# Substitutions in a minibinder against ribosomal protein uL18

This site on large ribosomal subunit protein uL18, from candidate phyla bacteria, posed a mixed chemical problem: exposed aromatic rings lay among arginines and lysines. A binder had to cover the rings while accommodating the charged and polar groups around them.

Target sequence: MISKVVHRKNKRERRRFRIRGKVVGDSQKPRLSVFRSNRYIYGQVIDDTAGKTLVDVSALVKGTHKGVSKLAAAKKCGEELGKLTIKAGITKIGFDRGGYKYTGRVKGFADGVRSAGVKF

Starting 73-residue binder: SEEDRRENREALEQVERRARFLRDAEIRRRIVGEVRRVPENESNQDVIGEALMQAQIRVQRALQREAAEAAAQ

Backbone model:
């Protein structure tokens, strides 16, 4: 379900955006985007309307994954993102799991973000 | 393992999805191309996983740069 007007409205481009139904973040409810590879998981809090990443934990990824299980790392990385998100004054986000199933490391990451007080 | 391959394939799709927002097609092709040139076999999955993380970081930085340039105009 598309929920916003997008300036990129030349006729065709605006229609394309409305059809996709993807999670779109704004300053009031930014998008939490998740990245997962075989070794790492982390996330970003993105204001799509401004085209800005508001919170990013990419610098912490290797530290949070060192010497622990992949699931424990996911939870810790989510906690760190959540803390930074709250410090930035953001309490609500739209979770974009990007085609990942909400299980395992993705769920652990999301639980970590919630444990810091972020609602979604 | 097969799960490593699946997870890395999904990660590549995410890198490509984010990279589509880049205006600079050469940077987009370079970042994605670097990852795709690593041979896909079981012994290389950790190398691929590292390359994917670096590619994601590069895409993010490029997007931030493009947004800053757009705001300056």
């Amino acid at each position: 379900m598309i929920s916003k007007v997008v300036h990129r409205k030349n006729k065709r481009e605006r229609r394309r955006f409305r059809i996709r139904g993807k999670v779109v973040g704004d300053s009031q409810k930014p998008r939490l985007s998740v990245f997962r590879s075989n070794r790492y998981i982390y996330g970003q809090v993105i204001d799509d309307t401004a085209g800005k990443t508001l919170v990013d934990v990419s610098a912490l990824v290797k530290g949070t994954h060192k010497g622990v299980s992949k699931l424990a790392a996911a939870k810790k990385c989510g906690e760190e993102l959540g803390k930074l998100t709250i410090k930035a004054g953001i309490t609500k986000i739209g979770f974009d799991r990007g085609g990942y199933k909400y299980t395992g490391r993705v769920k652990g990451f999301a639980d970590g973000v919630r444990s810091a007080g972020v609602k979604f | 393992s097969e799960e490593d391959r699946r997870e890395n394939r999904e990660a590549l799709e995410q890198v490509e999805r984010r990279a589509r927002f880049l205006r600079d097609a050469e940077i987009r092709r370079r970042i994605v191309g670097e990852v795709r040139r690593v041979p896909e076999n079981e012994s290389n999955q950790d190398v691929i996983g590292e390359a994917l993380m670096q590619a994601q970081i590069r895409v993010q930085r490029a997007l931030q740069r493009e947004a800053a340039e757009a705001a300056a105009q």

All structures and binding outcomes here were computed by a predictive model, and none was measured.

## E to D at position 50, Q to D at position 64

In binder helix 3, E50 hydrogen-bonded to target Y40 and paired with target K62, while Q64 grazed target T53. With aspartate at both positions, predicted binding was stronger, and this mutant became the running best. D50 kept the hydrogen bond and paired with target R39, while D64 bonded to the target T53 backbone. Either could explain the gain.

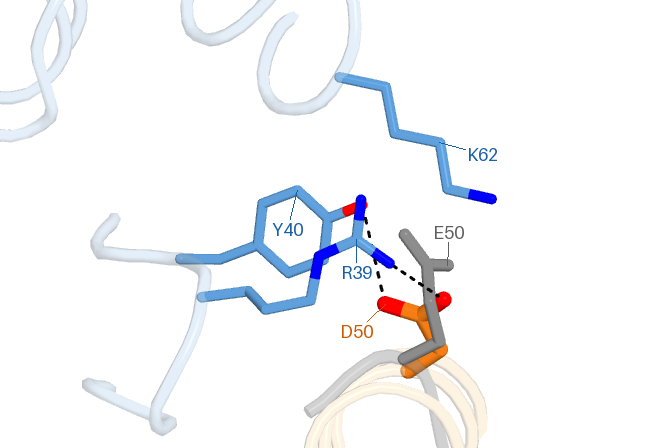
E to D at position 50 (old side chain gray, new orange), with target R39, Y40 and K62 in blue. Each close-up shows one of several predicted models, with close polar atoms joined by dashes; the text follows the consensus of the predictions, so the two can differ.

## R to F at position 23, D to Q at position 46, G to L at position 49

Binder loop residue R23 had no lasting contact. In helix 3, D46 hydrogen-bonded to target N38 and lay against R39, and G49 skimmed target S37 and N38. The mutant was computed to be strongly unfavorable and could not be placed reliably. Crowding by leucine or the lost negative charge may have contributed.

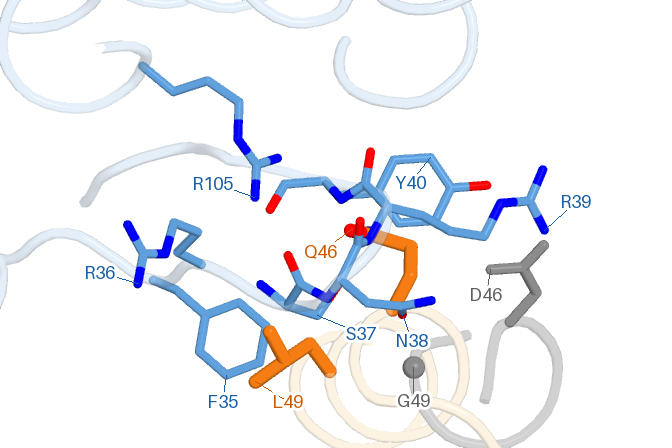
D to Q at position 46 and G to L at position 49, overlaid on the earlier pose near target S37, N38 and R39.

## E to F at position 7, E to D at position 10

In binder helix 1, E7 touched target N38 and paired with R105, while E10 brushed target R36 and Y100. These substitutions were predicted to impair binding severely. No dependable pose emerged, possibly because phenylalanine removed the salt bridge.

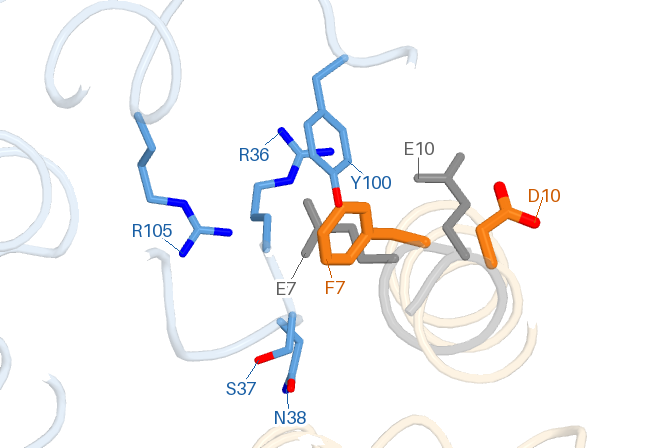
E to F at position 7 and E to D at position 10, overlaid on the earlier pose near target R36, N38 and R105.

## E to K at position 10, G to Y at position 49

Binder E10 lightly touched target R36 and Y100, as G49 did target S37 and N38. Predicted binding was far weaker, and the placement uncertain. Charge repulsion and tyrosine's bulk were both plausible causes.

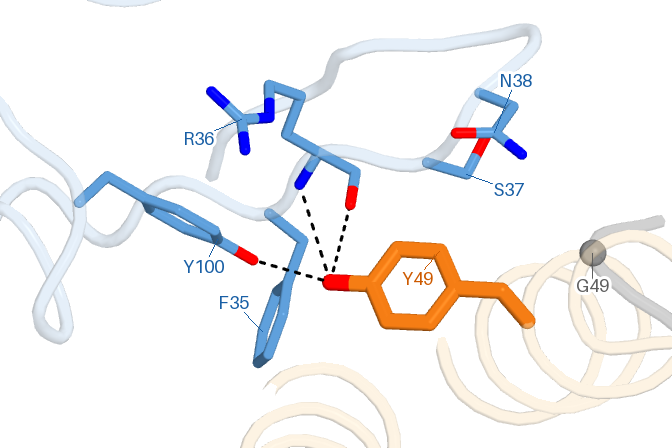
G to Y at position 49, with target F35, S37 and N38.

## D to R at position 64

Binder D64 hydrogen-bonded to the target T53 backbone. Arginine alone was expected to reduce affinity sharply, and left the pose unresolved. It probably could not replace aspartate as an acceptor, and its charge may have opposed target K52.

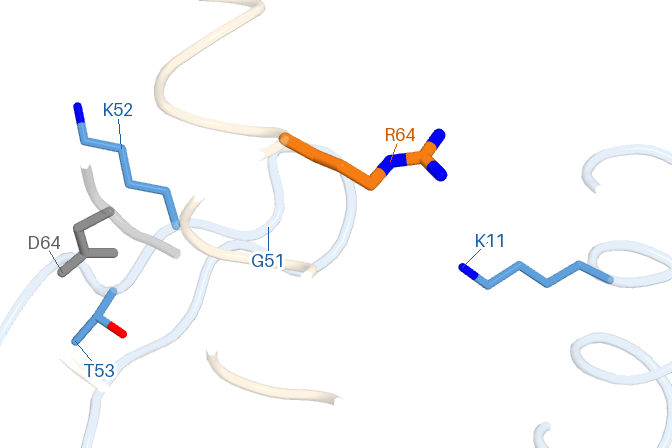
D to R at position 64, overlaid on the earlier pose near target K52 and T53.

## N to D at position 8, D to E at position 50, Q to W at position 56

Binder N8 bonded to the target N38 backbone, D50 engaged target R39 and Y40, and Q56 rested on target F35. The combination was predicted to be deleterious. D8 added a bond to target N38 while binder D46 lost its own, E50 switched to target K62, and W56 reached target Y42 and Q44. These contacts did not identify a cause.

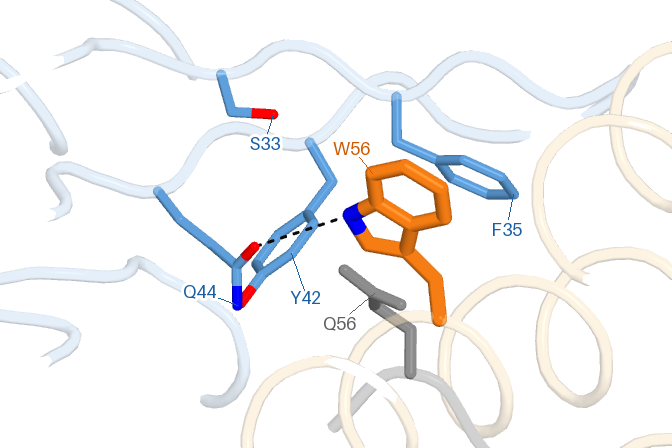
Q to W at position 56, with target F35, Y42 and Q44.

## Q to W at position 56, D to Q at position 64

Binder Q56 lay against target F35, and D64 held the target T53 backbone. Predicted binding was weaker. W56 covered target F35 and Y42, while Q64 touched target G51 and bonded to T53, though no longer to its backbone. That loss or tryptophan's size may have outweighed the added packing.

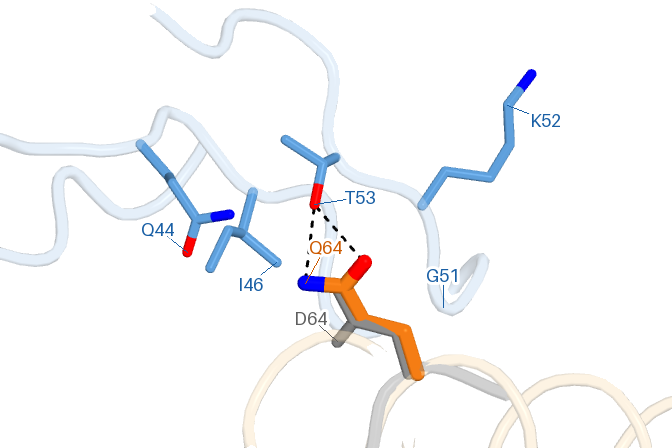
D to Q at position 64 near target G51 and T53, with the old binder overlaid on the new pose.

## D to S at position 24, I to V at position 48, Q to H at position 56

Binder D24, in a loop, and I48, in helix 3, had no steady target partners; Q56 touched target F35. The mutant was predicted to improve binding and became the running best. H56 kept that contact and hydrogen-bonded to target Y42, and binder M53 also reached target F35. A small polar ring plausibly suited this aromatic patch, although histidine was not tested alone.

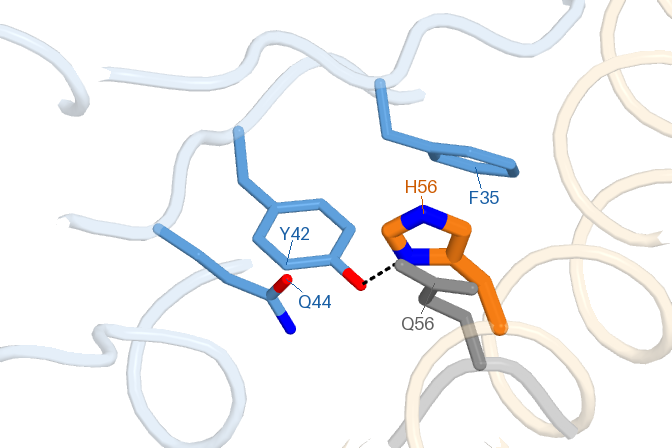
Q to H at position 56, with target F35, Y42 and Q44.

## G to A at position 49

Binder G49 sat lightly against target S37 and N38. Adding a methyl group was computed to be unfavorable. A49 met target Y40, but the binder's Q45 backbone lost its bond to target N38, and M53 left target F35. Even this small side chain may have displaced the helix.

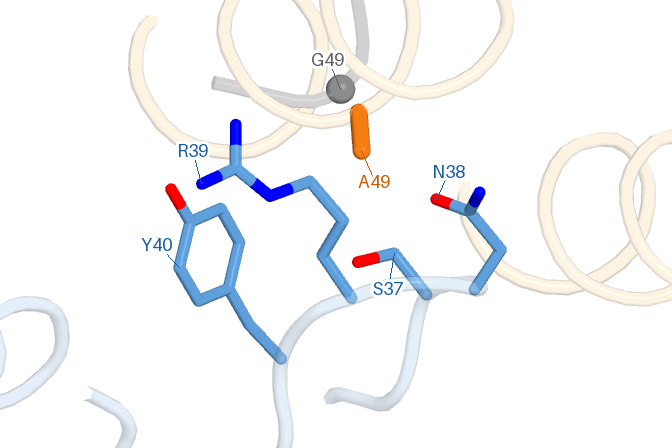
G to A at position 49, with target S37, N38 and Y40.

## D to L at position 50, L to M at position 52

In the running best, binder D50 only grazed target Y40 and K62, and L52 grazed target F35. The pair was predicted to be highly deleterious. The binder changed pose, with L50 loosely near target Q44, D56 and S58, and M52 still skimming target F35. Aspartate's charge may have helped orient the helix.

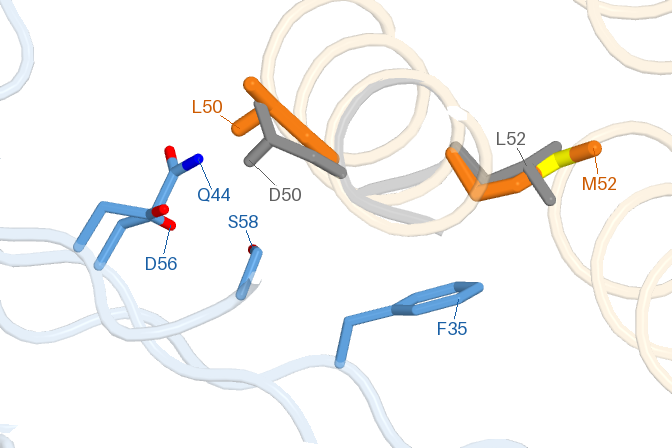
D to L at position 50 and L to M at position 52 near target F35, Q44 and S58, with the old binder overlaid on the new pose.

## F to E at position 21

Binder F21, in helix 1, made no persistent target contact. Glutamate was expected to enhance affinity and was carried forward. E21 only brushed target K22, so general attraction to the basic surface seemed likelier than a specific bond.

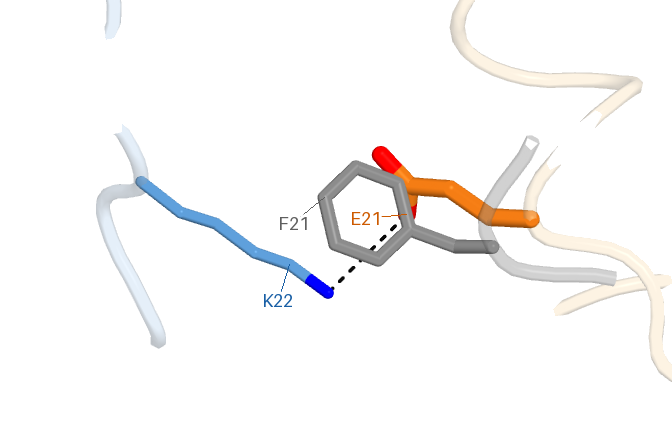
F to E at position 21 near target K22, with the old binder overlaid on the new pose.

## M to F at position 53, H to V at position 56, A to N at position 68

Binder M53 nestled among target F35, Y40, Y42 and V61, H56 bonded to target Y42, and A68 skimmed target A50 and G51. Predicted binding was much weaker. F53 and V56 kept their packing partners, but the Y42 bond vanished and N68 found no stable contact. The missing bond or the rigid phenyl ring may have mattered.

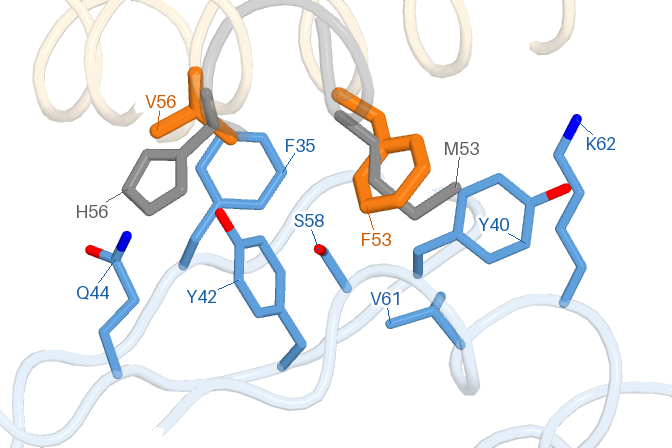
M to F at position 53 and H to V at position 56, with target F35, Y40, Y42 and V61.

## E to H at position 10, E to I at position 21

Binder E10 now paired with target R36, and E21 lay near target K22. Replacing both was expected to reduce affinity greatly. H10 bonded to target Y100, I21 had no partner, and binder Q14 and R17 lost their bonds to the target backbone. New bonds elsewhere apparently could not offset these losses and the reduced negative charge.

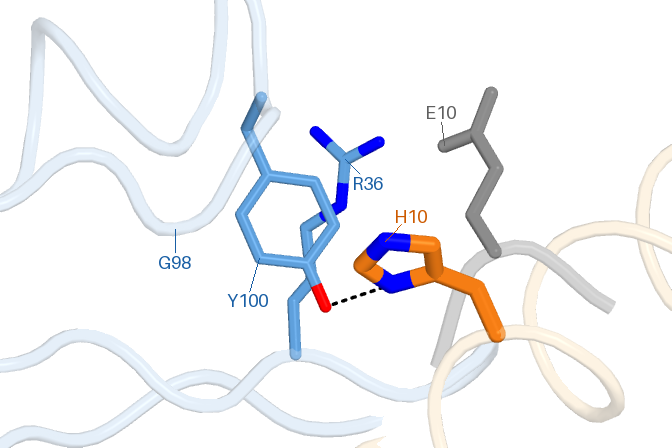
E to H at position 10, with target R36, G98 and Y100.

## Q to H at position 60, D to N at position 64

Binder Q60 rested on target Q44 and I46, while D64 touched target G51 and K52 and bonded to T53. This mutant was computed to be very unfavorable, with no trustworthy pose. Losing aspartate fitted the earlier setbacks at position 64, though histidine may also have contributed.

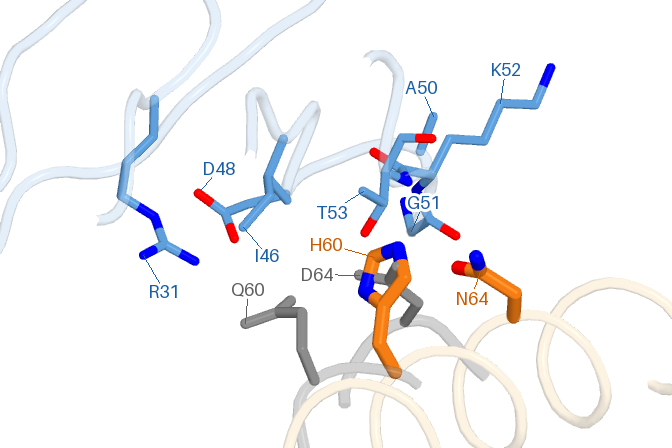
Q to H at position 60 and D to N at position 64, overlaid on the earlier pose near target I46, K52 and T53.

## A to S at position 67

Binder A67, late in helix 3, brushed target D48, T49 and G51. Serine was predicted to impair binding. It bonded to the target A50 backbone, but binder R20 came against target R18, and that repulsion may have outweighed the bond.

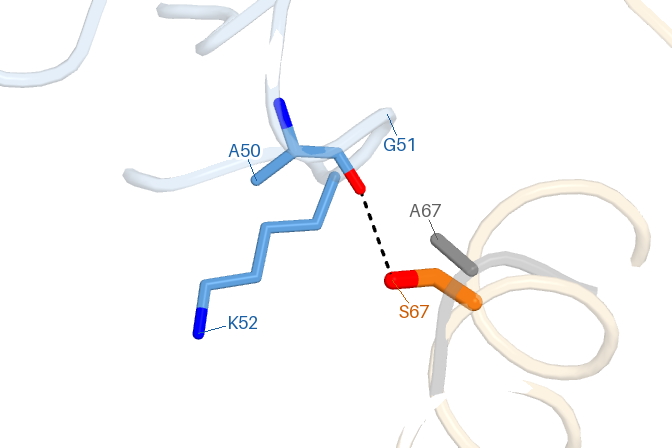
A to S at position 67 near target A50 and G51, with the old binder overlaid on the new pose.

## Q to E at position 60

Binder Q60 lay against target Q44 and I46. With the similarly shaped glutamate, predicted binding was far weaker. E60 kept the contact with Q44 but lost I46, suggesting that partly burying a charge here was costly, even on a basic target.

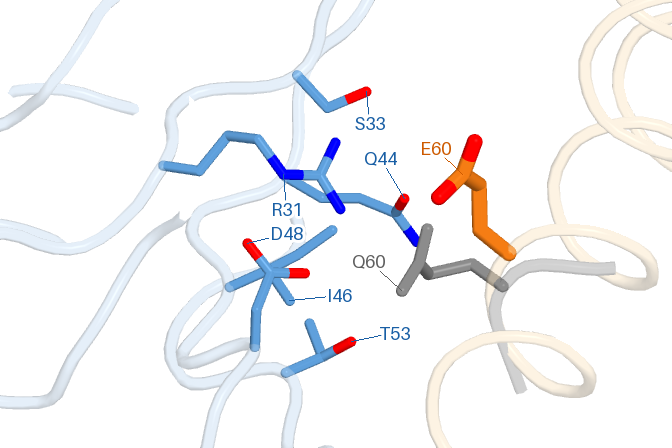
Q to E at position 60, with target Q44, I46 and D48.

## The final design and what the predictions favored

The best design overall carried E21, S24, V48, D50, H56 and D64, and its predicted binding was far stronger than the starting binder's, with a confidently modelled interface.

Final sequence: SEEDRRENREALEQVERRARELRSAEIRRRIVGEVRRVPENESNQDVVGDALMQAHIRVQRALDREAAEAAAQ

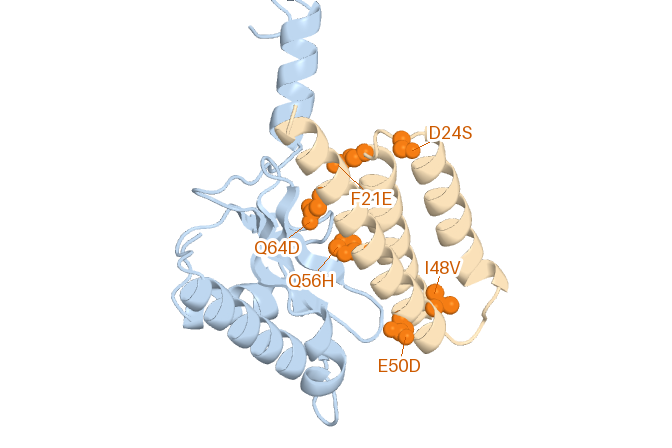
The final complex, with the target pale blue, the binder pale orange and the substituted side chains as orange spheres.

The predictions favored a binder whose helix 3 covered target F35, Y40 and Y42, using nonpolar L52 and M53 and a compact hydrogen-bonding ring at position 56. They also favored glycine at 49 for close approach, neutral glutamine at 60, and aspartate at 64 to meet the target T53 backbone. From helix 1, polar N8, Q14 and R17 bonded to the target backbone.

Around this core, the predictions favored acidic binder residues at 7, 10, 21, 46 and 50, facing target arginines and lysines, although only position 21 was tested alone. They argued against removing these acids, adding a side chain at 49, placing an acid at 60 or replacing aspartate at 64.